Edits to a nanobody designed against bacterial methylmalonyl-CoA epimerase

Target, methylmalonyl-CoA epimerase: MIKKINHVGVAVKDLDKAVSLFENAFGAKVIFRKVFEDQKLESAMVSMGENRFELSQTIDPDGVMGKFIENRGEGIHHVSLQVEDMEKAIAHFENQGLKVVGKGTVGSGGNKICFLHPKDIFGVLIEIIEPAKG

Starting nanobody: QVQLQESGGGLVQAGGSLRLSCTYSGQGFSTSDMGWFRQAPGKERETVATISWTGRSTQYADAVKGRFTISRDNAKDTVYLEMNSLKPEDTAVYYCASNYLLLPPGIFDNWGQGTQVTVSS

The site comprised a target loop around D62, a helix bearing K67, F68, E70, N71 and R72, and a neighbouring surface including H77, V101, F115, H117, P118 and L125. The binder's CDR1 met the helix, CDR2 met the loop and helix, and CDR3 extended from the helix across the neighbouring surface. Residues were numbered sequentially along each chain, not by an antibody scheme. All structures and effects on binding were computed, and none was measured.

Step 1. The starting binder received two edits, R to K at position 56 and L to D at position 101, which together were predicted to strengthen binding. In CDR3, L101 had rested against target K67, N71 and R72. Aspartate stayed against both basic residues, forming a salt bridge with R72 and a hydrogen bond to N71, while binder position 56 in CDR2 remained peripheral. Charge complementarity was a plausible cause, although this step did not separate the edits. The pair became the baseline.

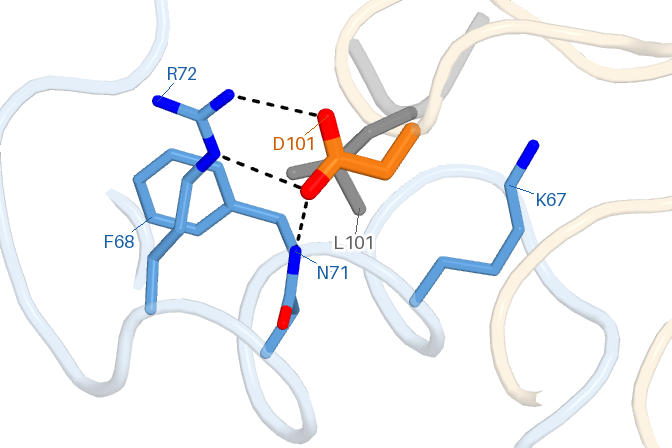
L to D at position 101, with the old side chain gray, the new one orange, and target K67, F68, N71 and R72 blue. Only one of the repeated predictions is pictured each time, with dashes for its possible hydrogen bonds; the description keeps to bonds found in a majority of the models.

Step 2. L to A at position 102, in CDR3, was predicted to be neutral. Leucine had contacted target F68, R72, P118 and L125, of which alanine reached only F68, while the backbone hydrogen bond to target H77 persisted. Gains elsewhere, including a hydrogen bond from binder S57 to target D62, may have compensated. The baseline was unchanged.

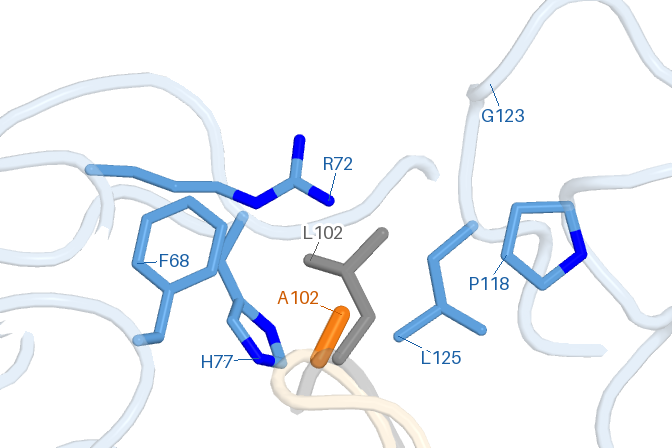
L to A at position 102, among target F68, R72, H77, P118 and L125.

Step 3. L to P at position 103 and P to G at position 104 were jointly predicted to be deleterious. The new proline made closer contacts than leucine had, with target V64, H77, F115 and L125, but glycine gave up position 104's contact with F115. Binder Y100 and D101 also lost hydrogen bonds to target R72 and N71, respectively, suggesting that moving the rigid proline had reshaped CDR3. Neither edit was kept.

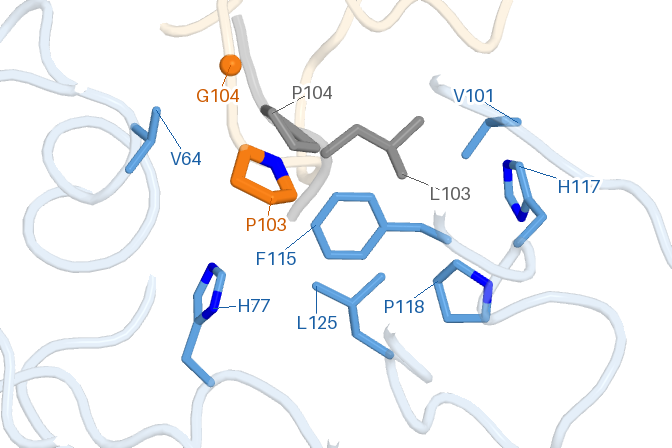
L to P at position 103 and P to G at position 104, near target V64, H77, F115 and L125.

Step 4. In CDR1, T to F at position 31 was predicted to be beneficial. Threonine had lain against target N71, whereas phenylalanine covered both E70 and N71. The broad ring probably buried more of the helix surface, outweighing losses elsewhere such as the backbone hydrogen bond from binder L102 to target H77. F31 joined the baseline.

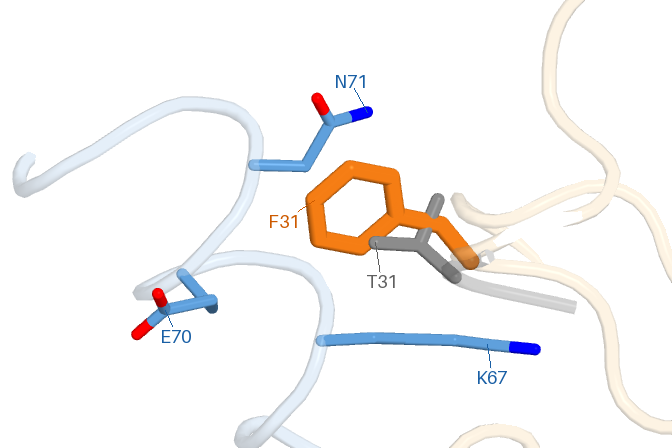
T to F at position 31, beside target K67, E70 and N71.

Step 5. Combining F to N at position 31 with S to N at position 52 was predicted to weaken binding greatly. Binder N31 formed hydrogen bonds with target K67 and N71 but no longer covered E70. In CDR2, N52 lost the hydrogen bond and close fit that serine had made with target D62. Either loss could have been responsible, and both edits were dropped.

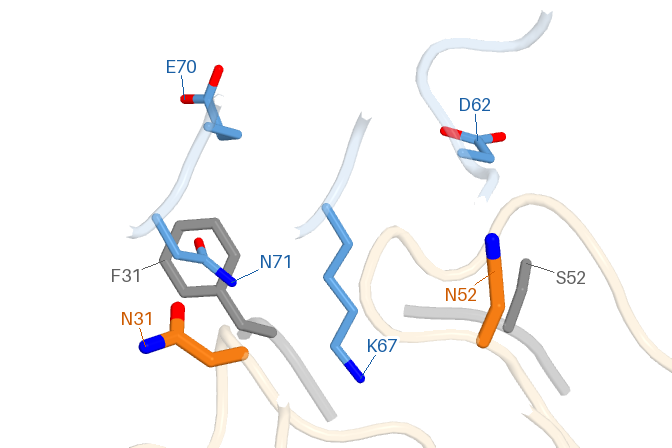
F to N at position 31 and S to N at position 52, with target D62, K67, E70 and N71.

Step 6. L to G at position 102 was predicted to be strongly deleterious. Glycine made a backbone hydrogen bond to target H77 but retained none of leucine's contacts with F68, R72 and P118. Since alanine had been tolerated, the cost may have come from removing the last side-chain carbon or from a more flexible loop. Leucine was retained.

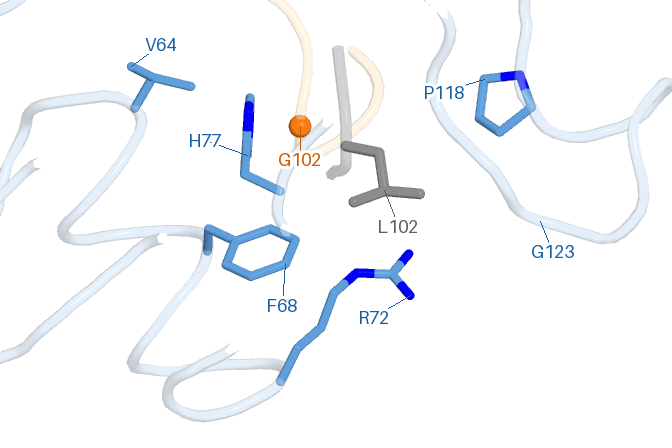
L to G at position 102, with target F68, R72, H77 and P118.

Step 7. P to D at position 105, in CDR3, was predicted to strengthen binding. Proline had contacted only target V64. Aspartate contacted G63 too and hydrogen-bonded to the V64 backbone, while a further backbone hydrogen bond linked it to target Q39. These polar interactions probably anchored the loop at the start of the helix. The edit was carried forward.

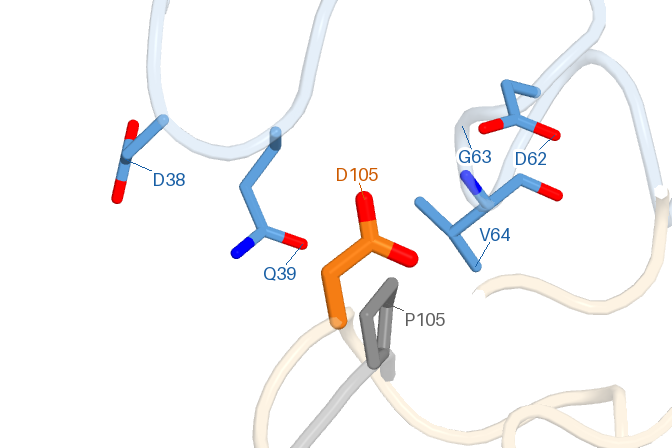
P to D at position 105, near target Q39, G63 and V64.

Step 8. N to Q at position 99 and L to M at position 102 together left predicted binding about the same. In CDR3, glutamine preserved the amide's hydrogen bond to target K67, and the flexible, nonpolar methionine reproduced leucine's contacts. The baseline stood.

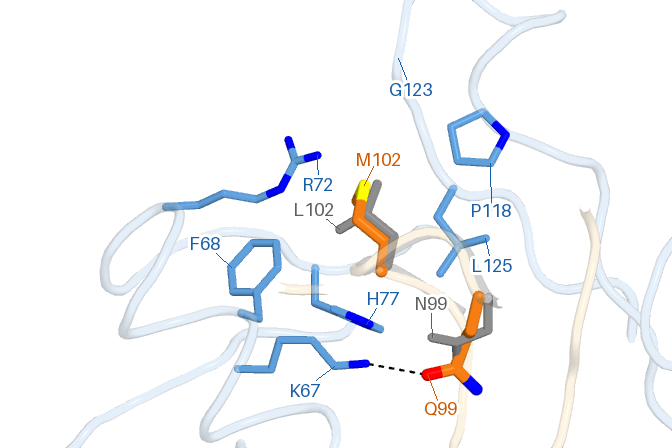
N to Q at position 99 and L to M at position 102, with target K67, F68, R72, P118 and L125.

Step 9. L to F at position 102 was predicted to weaken binding. The ring met the same target residues as leucine, and only the contact between binder D105 and target G63 disappeared, as it had in the neutral step 8. The contacts therefore did not explain the result, though a bulky, rigid ring may have fitted less well. The edit was discarded.

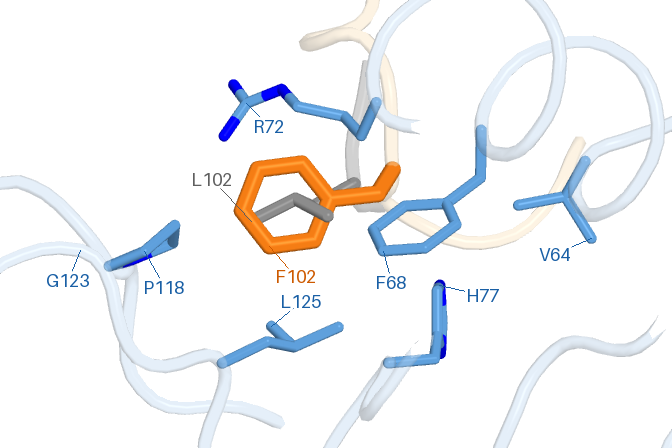
L to F at position 102, surrounded by target F68, R72, H77, P118 and L125.

Step 10. The reversion K to R at position 56 was predicted to be neutral. Lysine had only grazed target D62, whereas arginine formed a salt bridge with it. Such a pair may add little at the edge of an interface, where water competes for both charges. Lysine stayed in the baseline.

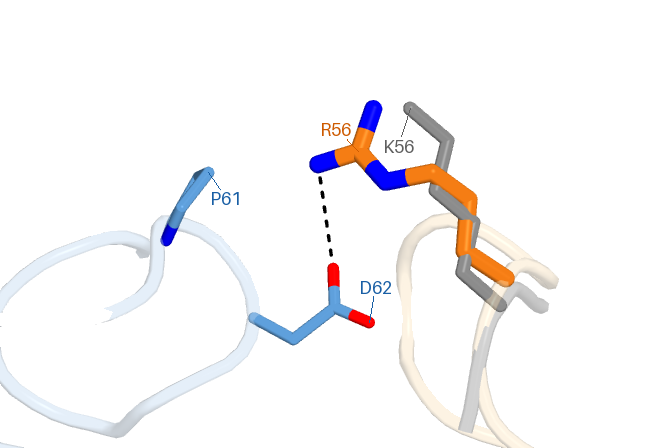
K to R at position 56, next to target P61 and D62.

Step 11. For L to E at position 102, much weaker binding was predicted. Glutamate gained a salt bridge with target R72 but lost leucine's contacts with P118 and L125. The bridge apparently could not repay the cost of placing a charge among largely nonpolar neighbours. The edit was not adopted.

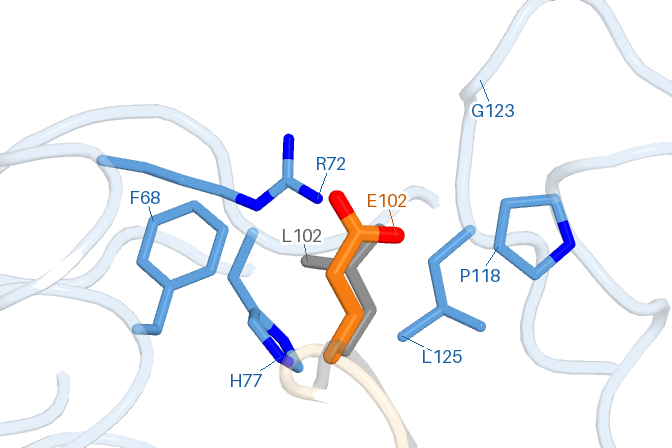
L to E at position 102, with target F68, R72, P118 and L125.

Step 12. K to T at position 56 and D to E at position 105 were predicted to be neutral as a pair. Threonine, like lysine, scarcely reached target D62. The longer glutamate exchanged aspartate's contacts with target Q39, G63 and V64 for a salt bridge with K40, perhaps an even trade. The baseline was kept.

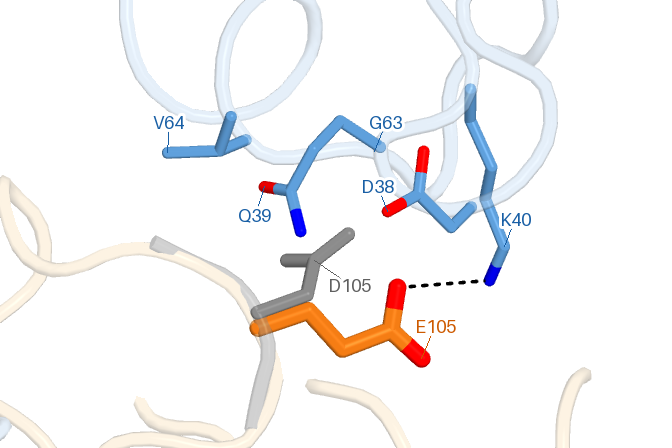
D to E at position 105, near target Q39, K40, G63 and V64.

Step 13. D to T at position 101 was predicted to weaken binding sharply. The uncharged threonine lost the salt bridge with target R72, the hydrogen bond to N71 and the close contact with K67. Nothing changed elsewhere, which supported a direct role for the carboxylate. Aspartate remained in place.

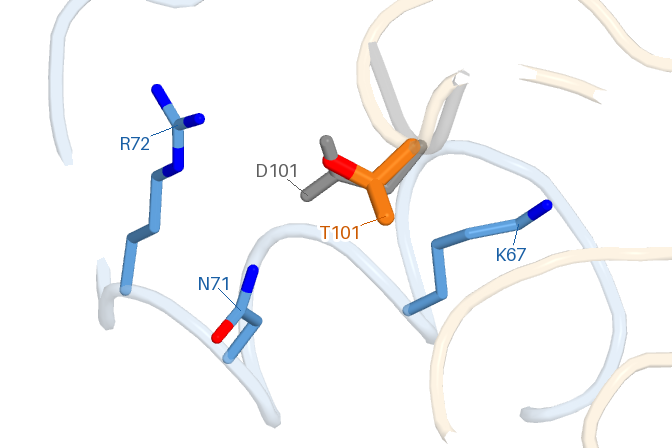
D to T at position 101, facing target K67, N71 and R72.

Step 14. In CDR3, Y to L at position 100 was predicted to be deleterious. Tyrosine had spanned target H117, P118 and K119 and hydrogen-bonded to R72. Leucine kept only P118, presumably because it lacked the ring's reach and its hydroxyl group. The baseline retained tyrosine.

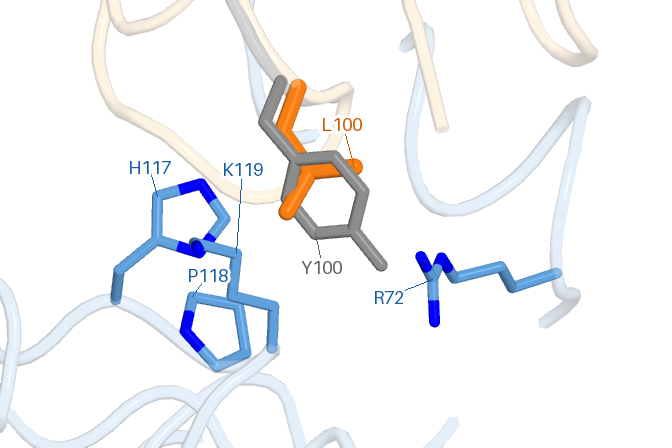
Y to L at position 100, with target R72, H117, P118 and K119.

Step 15. D to L at position 101 together with D to E at position 109 was predicted to be highly deleterious. Leucine still lay against the target helix but could not bond to N71 or R72. Further along CDR3, E109 preserved aspartate's interactions with target K99 and H117, while binder Y100 lost contact with H117 and P118. Step 13 pointed to the loss of D101 as the likelier cause, without excluding a contribution from E109. Both edits were set aside.

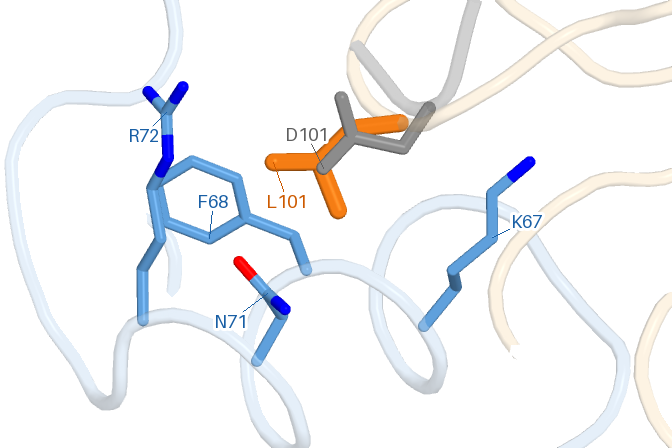
D to L at position 101, beside target K67, F68, N71 and R72.

Step 16. F to A at position 31 brought a large predicted loss of binding. The ring had covered target K67, E70 and N71, whereas alanine only brushed K67 and N71. Binder W53 and D105 also lost hydrogen bonds, suggesting that the ring had helped to seat the whole nanobody. Phenylalanine was kept.

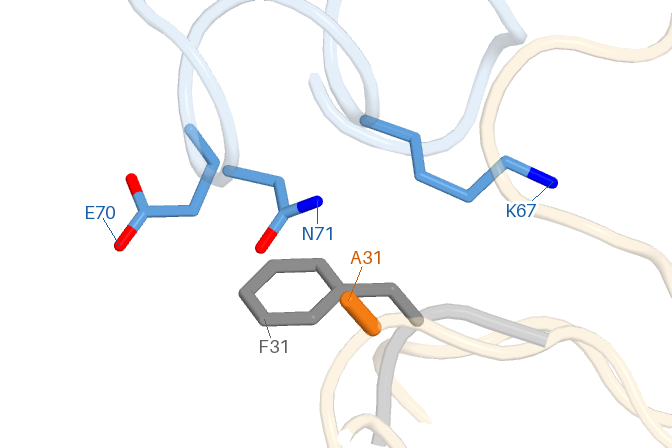
F to A at position 31, with target K67, E70 and N71.

The best design was the baseline reached in step 7. It carried F31, K56, D101 and D105, had a confidently modelled interface, and was predicted to bind far better than the starting nanobody.

Final nanobody: QVQLQESGGGLVQAGGSLRLSCTYSGQGFSFSDMGWFRQAPGKERETVATISWTGKSTQYADAVKGRFTISRDNAKDTVYLEMNSLKPEDTAVYYCASNYDLLPDGIFDNWGQGTQVTVSS

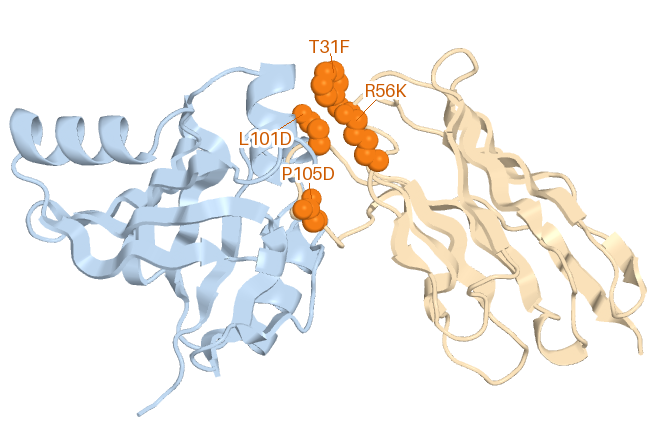
The final complex, with the target pale blue, the binder pale orange, and side chains that differ from the start as orange spheres.

Overall, the predictions favored a binder that met the target helix with an aromatic ring at position 31, across K67, E70 and N71, and an aspartate at position 101, paired with R72. They also favored tyrosine over leucine at binder position 100 and an acidic residue over proline at 105. Position 102 suited a nonpolar, non-aromatic side chain, with leucine, alanine and methionine all tolerated, while position 56 appeared permissive. Binder D33, W53, T54 and I107 contributed contacts but were never varied.

The predictions disfavored glycine, glutamate or phenylalanine at binder position 102, a small side chain at 31, and removal of the charge at 101. On the less direct evidence of paired edits, they also favored keeping binder S52 against target D62 and leaving the L103–P104 segment of CDR3 intact.